# Shaping a minibinder against a DsbA family protein

The target, a DsbA family protein from Actinomycetota: MTVVEVFADITCPFAHAGLHRWCDARDRSGRSDIALKVRAWPLEIINGQALEGASVAHKVELLAEVFPALFVGFAPDAFPATTLPALALTNAAYRADIATGERVALALRDAVFIEGRDVADAQVLADVALAHGLGGYESVDERAVLADLEEGRSRGVVGSPHYFVGAAATFCPGLEIEHRHEDLDIHLAGERFREFLDACFAAPA

The starting minibinder, 83 residues long: SDIDFDGKEFLKKFKKASPKEQLEMLRDLKRRIKNRDDAIEVIRSLTKALDDDDDGDGDELVREQLERFIIYLERKLEDGRKF

A model of the two together, with the target as the first chain:
């Protein structure tokens, strides 16, 4: 089993798009021997404050012009005050097995961006946990989240999403993000994305 | 299933829609899906429309977005989650 790692936060819309695109490409390639391990990158701790719902909403508007299906349900009013419990559930899912970890990582992001649900809500987390065989999940163990943060810092993670393929690192592959005056400009970088995928899928088992 | 959905007609309109209109079309479709049977019918009809689309217009982004919506519905069905 070859493992590609990505450090990401749940409320990061770039990670939502990137994880889905990666998983779709892996599935289309038939490379079931390659897994994605989604590590916690809690932006609220790194930034010293929660993400602003309005800032995320603006990014979603731009991304929805490229990926409308991935952002159909985003609800700024349900924007979570914290992602730490959801990141902890993701860690718990990966401890069960890597396939469960992948599915929970995607499901929590779908909850935010497709379903418009608040992933800080204990009932939302309980629903996701139950749907993925984690119904005995009784507590949030944030120690694993903090361990991921500490490892990401030591490895030079610069943001969400930040991928590692072995020792090689790539930040936010397949999207060109340009700061223009007081705005962002987002473009598809299809060749860069393909090159990234080729590196992921060329790695020996 | 009570949903009145024609995947071929939806695809035709979706191809002509702006990105903002595409988003609204998908939002409306999501709201109309009330249960598992609705989701199954949307998946069936839209998949057939995509498979039958030999027009060769080459809009890979359109196809990709509708396939992602189908995948979303399929995963929701697999998870046993309420609609």
């Amino acid at each position: 089993m070859t493992v590609v790692e990505v450090f990401a936060d749940i409320t990061c819309p770039f990670a939502h798009a990137g994880l889905h695109r990666w998983c779709d490409a892996r599935d289309r390639s038939g490379r079931s021997d390659i897994a994605l391990k989604v590590r916690a990158w809690p932006l609220e701790i790194i930034n010293g404050q929660a993400l602003e719902g309005a800032s995320v909403a603006h990014k979603v508007e731009l991304l929805a012009e490229v990926f409308p299906a991935l952002f159909v349900g985003f609800a700024p009013d349900a924007f979570p005050a914290t992602t730490l419990p959801a990141l902890a559930l993701t860690n718990a899912a990966y401890r069960a097995d890597i396939a469960t970890g992948e599915r929970v990582a995607l499901a929590l992001r779908d909850a935010v961006f497709i379903e418009g649900r608040d992933v800080a809500d204990a009932q939302v987390l309980a629903d996701v946990a139950l749907a993925h065989g984690l119904g005995g999940y009784e507590s949030v163990d944030e120690r694993a989240v903090l361990a991921d943060l500490e490892e990401g810092r030591s490895r030079g993670v610069v943001g969400s999403p930040h991928y590692f393929v072995g020792a090689a690192a790539t930040f936010c592959p397949g999207l060109e993000i340009e700061h223009r005056h007081e705005d962002l400009d987002i473009h598809l970088a299809g060749e860069r994305f393909r090159e990234f995928l080729d590196a992921c899928f060329a790695a020996p088992a | 299933s009570d949903i009145d959905f024609d995947g071929k007609e939806f695809l035709k309109k979706f191809k002509k829609a702006s990105p903002k209109e595409q988003l609204e079309m998908l939002r409306d479709l999501k709201r109309r899906i009330k249960n598992r049977d609705d989701a199954i019918e949307v998946i069936r009809s839209l998949t057939k429309a995509l498979d039958d689309d030999d027009d060769g217009d080459g809009d890979e982004l359109v196809r990709e977005q509708l396939e992602r919506f189908i995948i979303y519905l399929e995963r929701k069905l697999e998870d046993g989650r309420k609609f």

The site has a largely nonpolar patch, including the target's Ala64, Pro68, Ala69 and Val72, and a charged side that includes Asp24, Arg103 and Glu115. The binder's helix 2 lies over the patch, while its helix 4 runs from there toward the charges.

All structures here are computed, and each verdict on binding rests on a prediction of interface quality, not a measurement. Every candidate is built from, and compared with, the best design so far, called the baseline. Swaps always refer to binder residues.

## Helix 4 and the charged side

What happens if helix 4 takes two swaps, arginine 68 to tyrosine and arginine 75 to tyrosine?

Prediction: The pair is expected to hurt badly. Arg68 forms a salt bridge with the target's Asp24 and touches Leu70, though it sits near the like charge of Arg21; Arg75 only grazes the target. The candidate cannot be placed reliably, so neither tyrosine can be singled out.

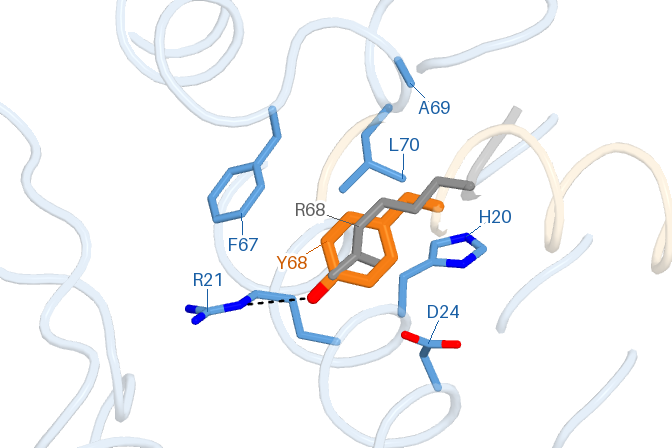
Arginine 68 to tyrosine near the target's His20, Arg21, Asp24 and Leu70, with the old side chain gray, the new one orange and target residues blue. In every panel, a dashed line is a polar contact in that particular model; only those that persist from model to model count as bonds in the text.

Can the same helix accept tyrosine 72 to phenylalanine with lysine 76 to arginine?

Prediction: The modelled interaction gets much weaker. Tyr72 rests against the target's Ile114 and hydrogen-bonds to Glu115, which also pairs with Lys76. Arginine keeps the charge while phenylalanine lacks the hydroxyl, making that hydrogen bond a suspect, but the swaps come together and leave no trustworthy pose.

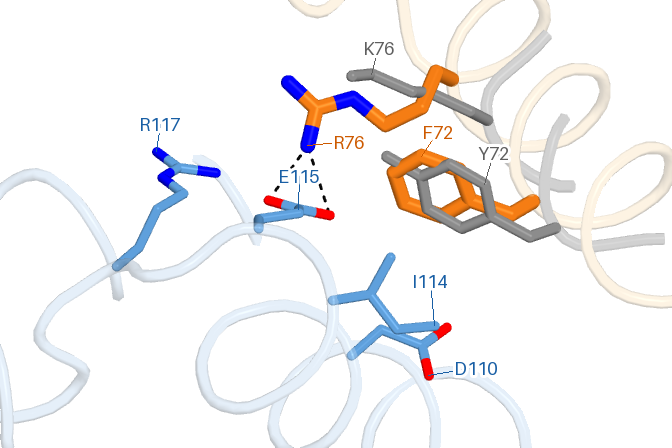
Tyrosine 72 to phenylalanine and lysine 76 to arginine, beside the target's Asp110, Ile114 and Glu115.

How about glutamate 64 to leucine plus aspartate 79 to alanine?

Prediction: A large loss. Glu64 only brushes the target's Arg21, and leucine there meets Asp24. Alanine gives up Asp79's salt bridge to the target's Arg103 and hydrogen bond to His132, making no lasting contact. That may explain the result, though leucine against a carboxylate is also an awkward match.

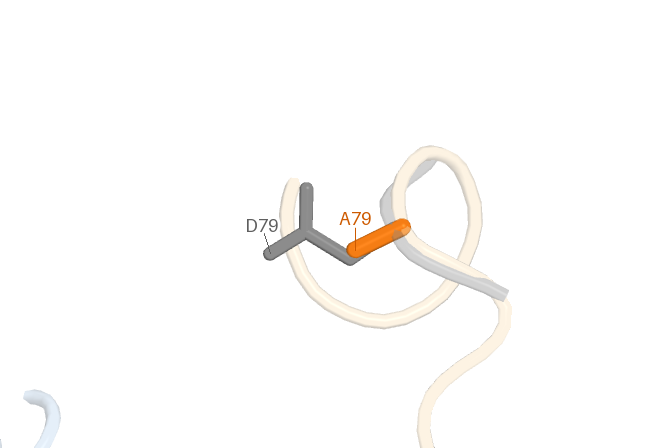
Aspartate 79 to alanine, with the old binder laid onto the new pose and no target residue near enough to draw.

And aspartate 79 to glutamate, alone?

Prediction: This swap is expected to help, and it enters the baseline. Glu79 keeps the charge and still lies against the target's His132, but the Arg103 salt bridge and the hydrogen bond disappear. The extra length may fit better; the contacts themselves do not explain the gain.

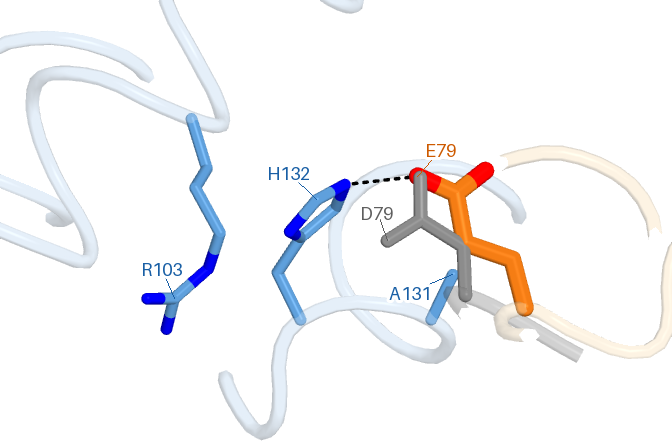
Aspartate 79 to glutamate, with the target's Arg103, Ala131 and His132.

## The nonpolar patch and its borders

What follows from leucine 23 to isoleucine in helix 2, together with glutamate 79 to threonine?

Prediction: The combination is predicted to impair binding. Ile23 keeps leucine's contacts with the target's Ala64 and Pro68 but loses Val72, as does the binder's Lys30. Thr79 touches Ala131 instead of His132. Either change could be responsible.

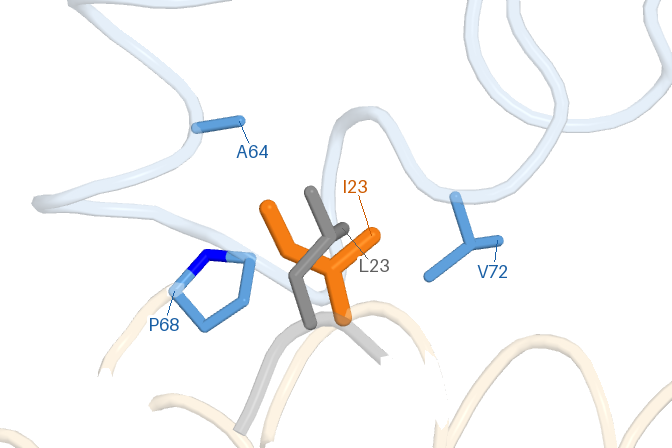
Leucine 23 to isoleucine, by the target's Ala64, Pro68 and Val72.

Does arginine 27 to lysine, one turn along, matter?

Prediction: It is predicted to be neutral, and the baseline stands. Lysine still leans on the target's Val72 but drops arginine's hydrogen bond to that residue's backbone, and the binder's Leu26 loses touch with Val72. The hydrogen bond therefore seems dispensable.

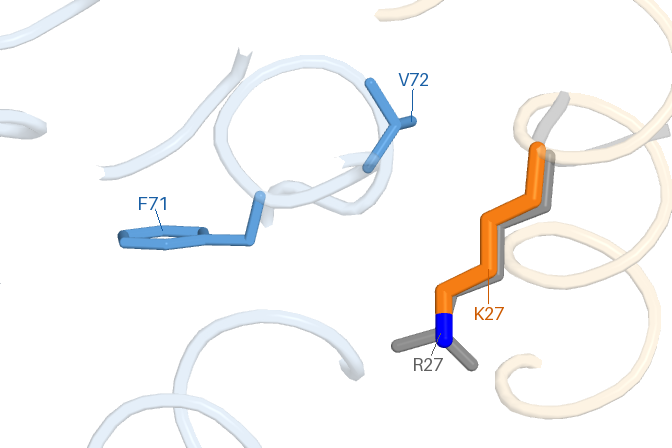
Arginine 27 to lysine, next to the target's Phe71 and Val72.

What does tyrosine 72 to lysine do?

Prediction: It is predicted to be strongly deleterious, with no dependable pose. Lysine could in principle pair with the target's Glu115, but it lacks the ring that covers Ile114. Read alongside the phenylalanine candidate, this suggests that ring and hydroxyl may both count.

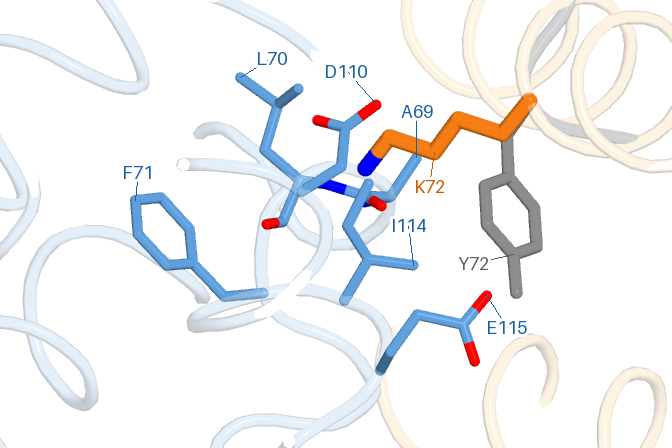
Tyrosine 72 to lysine, laid onto the earlier design's pose, near the target's Asp110, Ile114 and Glu115.

How does proline 19 to phenylalanine fare?

Prediction: A large loss. Pro19, early in helix 2, nestles against the target's Glu65, whereas the candidate has no credible placement. Phenylalanine is bulkier and gives up proline's backbone constraint, and either difference might matter.

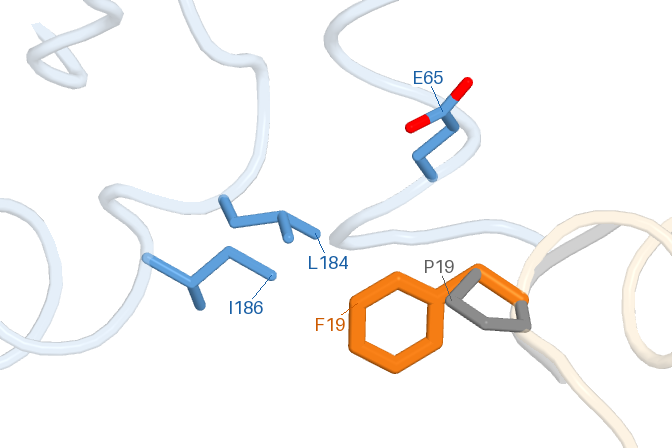
Proline 19 to phenylalanine, with the target's Glu65, Leu184 and Ile186.

What if leucine 23 to tryptophan comes with arginine 27 to isoleucine?

Prediction: The modelled interaction gets stronger, and both swaps are carried forward. Trp23 keeps the target's Ala64 and Pro68, trades Val72 for Glu61, and hydrogen-bonds to the backbone of Phe71, which leucine's side chain cannot do. Ile27 covers Val72 without arginine's hydrogen bond. The binder's Lys30 gains a bond to the Ile114 backbone, while Leu26 leaves Val72. Credit belongs to the pair.

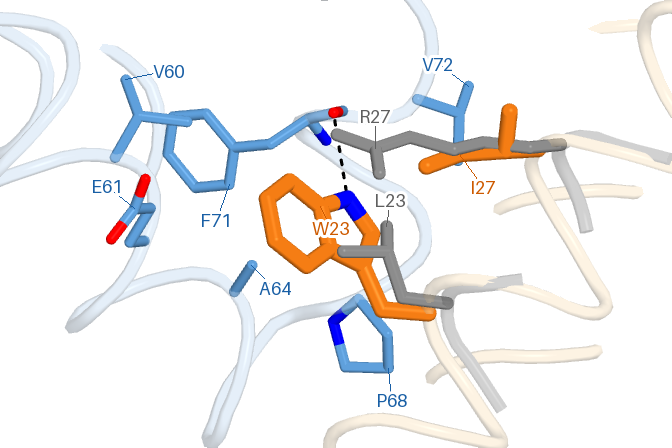
Leucine 23 to tryptophan and arginine 27 to isoleucine, over the target's Glu61, Ala64, Pro68, Phe71 and Val72.

Now what about isoleucine 27 to glutamate?

Prediction: This swap is expected to hurt severely. Glu27 no longer holds the target's Val72, the binder shifts, and Trp23 loses its hydrogen bond. Isoleucine, arginine and lysine can all lay hydrocarbon against that valine; glutamate's shorter nonpolar stem and negative charge probably suit it poorly.

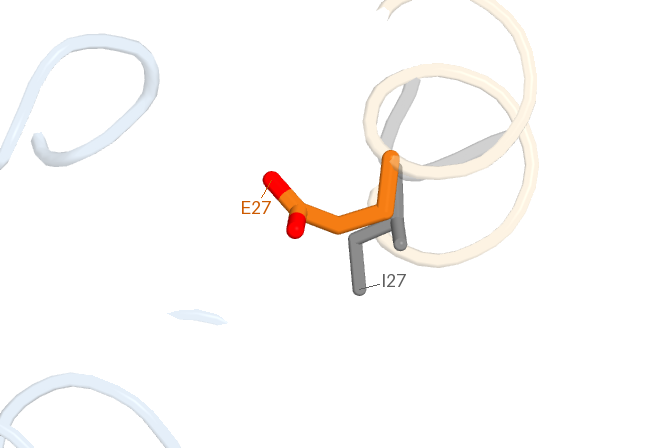
Isoleucine 27 to glutamate, with the old binder laid onto the new pose and no target residue within drawing range.

Where does proline 19 to leucine lead?

Prediction: The modelled interaction weakens sharply. Leu19 only skims the target's Glu65, and helix 4 contacts rearrange, with the binder's Gln65 leaving Ala69 for the Val66 backbone. As with phenylalanine, a larger nonpolar group seems no substitute for proline's compact shape.

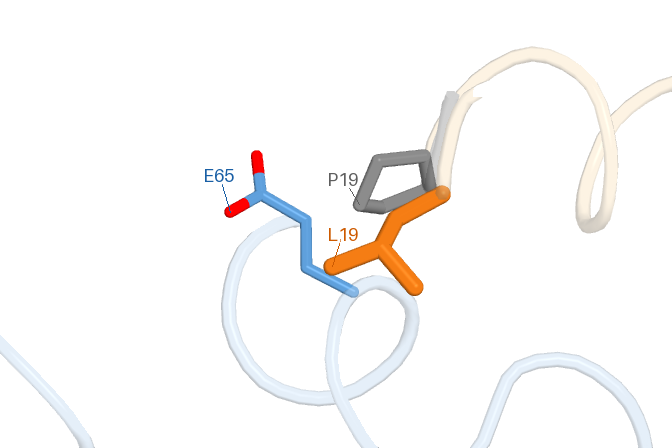
Proline 19 to leucine, beside the target's Glu65.

Is tryptophan 23 to phenylalanine an even trade?

Prediction: The swap is predicted to impair binding. Phe23 touches the target's Ala64, Pro68, Phe71 and Val72, but misses Glu61 and cannot donate the hydrogen bond to Phe71. Farther off, the binder's Lys76 loses Glu115 while its Glu64 pairs with Arg28. This single swap suggests that tryptophan's size and ring NH offer more than aromatic character alone.

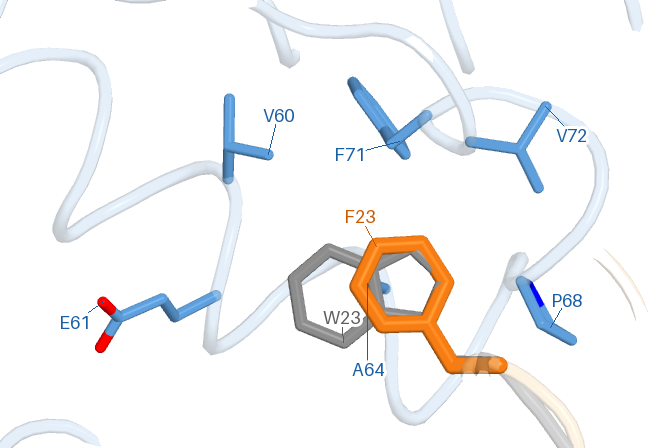
Tryptophan 23 to phenylalanine, among the target's Glu61, Ala64, Pro68, Phe71 and Val72.

## The flanks of the helices

What comes of phenylalanine 14 to leucine in helix 1, with leucine 61 to valine in helix 4?

Prediction: Little changes in predicted binding, and the baseline is kept. Position 14 loses a faint contact with the target's Pro68, position 61 goes from resting on Leu188 to grazing Val66, and Trp23 picks up Val60. Both swapped positions appear peripheral.

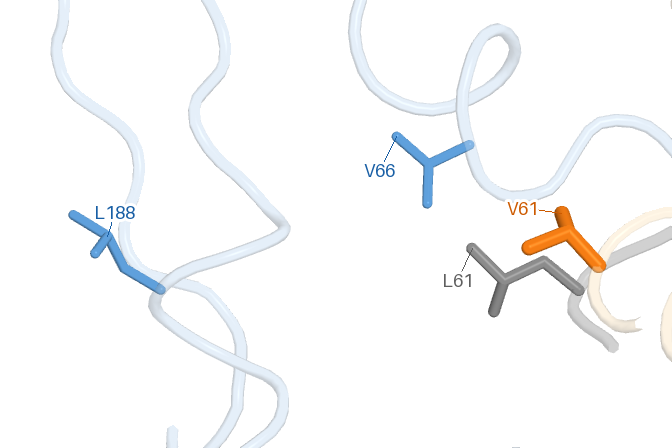
Leucine 61 to valine, with the target's Val66 and Leu188.

How does the interface respond to leucine 26 to isoleucine plus isoleucine 71 to lysine?

Prediction: The pair is predicted to be highly deleterious. Leu26 covers the target's Pro68 and Ala69, whereas Ile26 merely brushes Val72. Lys71 loses isoleucine's light contact with Asp24 and forms no salt bridge. The binder shifts, breaking Trp23's hydrogen bond. Isoleucine's different branching may spoil the fit at 26, but the lysine could also contribute.

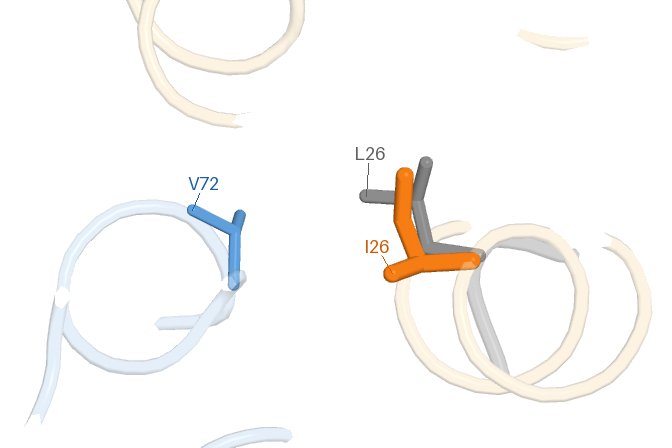
Leucine 26 to isoleucine near the target's Val72, with the old binder laid onto the new pose.

And proline 19 to glutamate with glutamate 64 to arginine?

Prediction: A large loss. Arg64 exchanges a marginal contact with the target's Arg28 for a salt bridge to Asp24, but Glu19 only grazes the like-charged Glu65 and its neighbors. The pose moves and Trp23's hydrogen bond goes. Earlier results cast suspicion on removing the proline, without clearing the arginine.

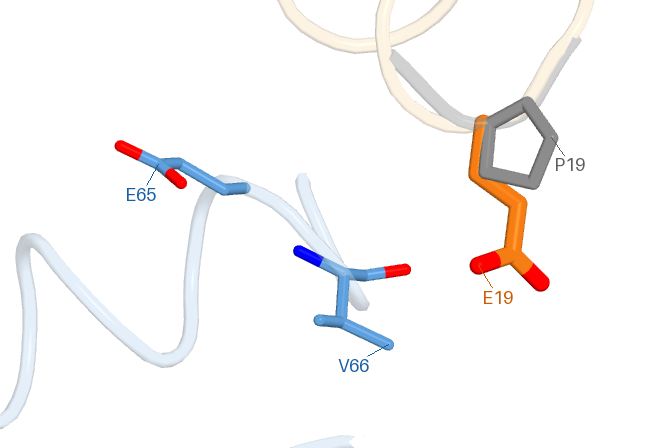
Proline 19 to glutamate near the target's Glu65 and Val66, with the old binder laid onto the new pose.

## The core of helix 4

What is the effect of arginine 68 to threonine?

Prediction: It is predicted to improve binding, and joins the baseline. Threonine surrenders arginine's hydrogen bond to the target's His20 and salt bridge to Asp24, while keeping Ala69 and Leu70. The binder's Phe69 now meets Ala69, Trp23 reaches Val60, and Gln65 moves its backbone hydrogen bond from Ala69 to Val66. A small side chain may let the helix settle better, which would also fit the earlier loss involving tyrosine.

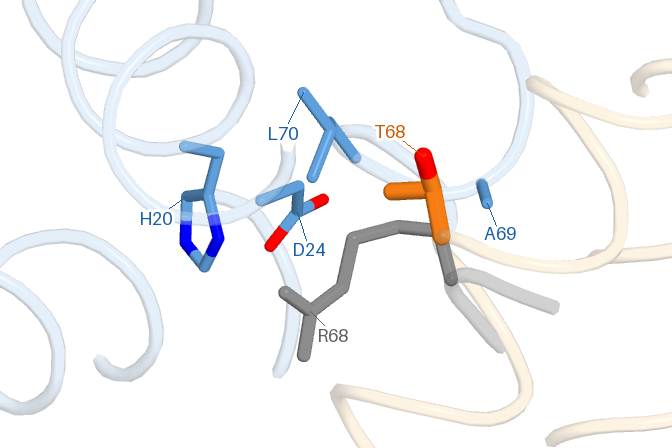
Arginine 68 to threonine, with the target's His20, Asp24, Ala69 and Leu70.

What about arginine 75 to glutamine with lysine 76 to tyrosine?

Prediction: Together they are expected to hurt greatly. In this baseline Arg75 is the residue bonding to the target's His20 and Asp24, while Gln75 just skims Asp110. Tyr76 replaces lysine's salt bridge to Glu115 with a hydrogen bond. Removing positive charge from this acidic surface is a plausible cause, though the swaps cannot be separated.

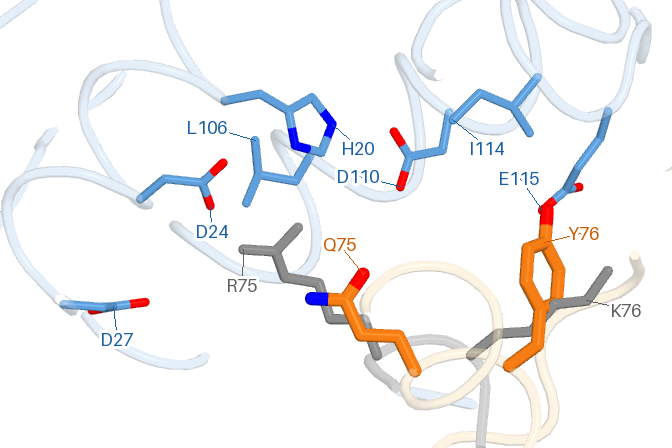
Arginine 75 to glutamine and lysine 76 to tyrosine, facing the target's His20, Asp24, Asp110 and Glu115.

How does phenylalanine 69 to glutamine turn out?

Prediction: The modelled interaction gets far weaker, and no reliable pose emerges. The binder's Phe69 sits against the target's Ala69. A polar amide probably serves that nonpolar contact poorly, and might also loosen the binder's own core.

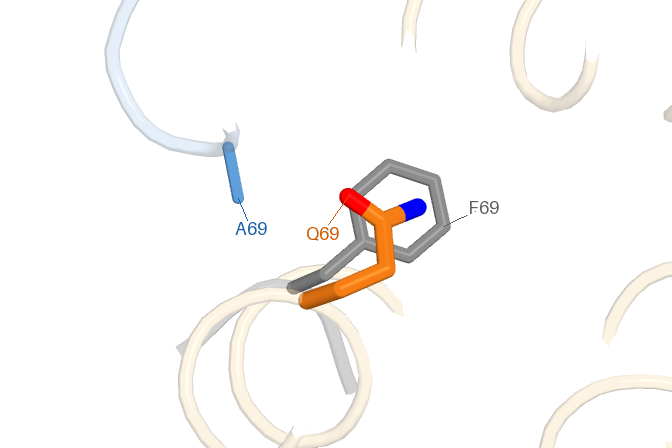
Phenylalanine 69 to glutamine, beside the target's Ala69.

## The design as a whole

The best design carries leucine 23 to tryptophan, arginine 27 to isoleucine, arginine 68 to threonine and aspartate 79 to glutamate. It is predicted to bind far better than the start, with a confidently modelled interface.

Its sequence: SDIDFDGKEFLKKFKKASPKEQWEMLIDLKRRIKNRDDAIEVIRSLTKALDDDDDGDGDELVREQLETFIIYLERKLEEGRKF

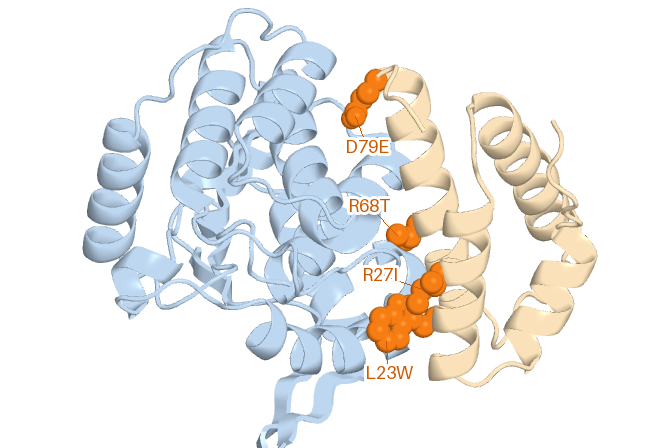
The whole final complex, with the target pale blue, the binder pale orange and side chains that differ from the start as orange spheres.

What does this target want? On the binder's helix 2, the predictions favor compact Pro19 against the target's Glu65, Trp23 spanning the patch and bonding to the Phe71 backbone, and hydrocarbon at 27 to cover Val72. Leu26 over Pro68 and Ala69 looks worth keeping, though it is tested only in a pair.

On helix 4, they favor small Thr68 and nonpolar Phe69 by the target's Ala69, Tyr72 linking Ile114 and Glu115, and Glu79 at His132. Paired swaps also point to positive side chains at 75 and 76, facing Asp24 and Glu115.

They disfavor replacing Pro19, an acid at 27, glutamine at 69 and lysine at 72. Above all, they caution against judging by salt bridges alone, since a swap can shed one and still bring a predicted gain.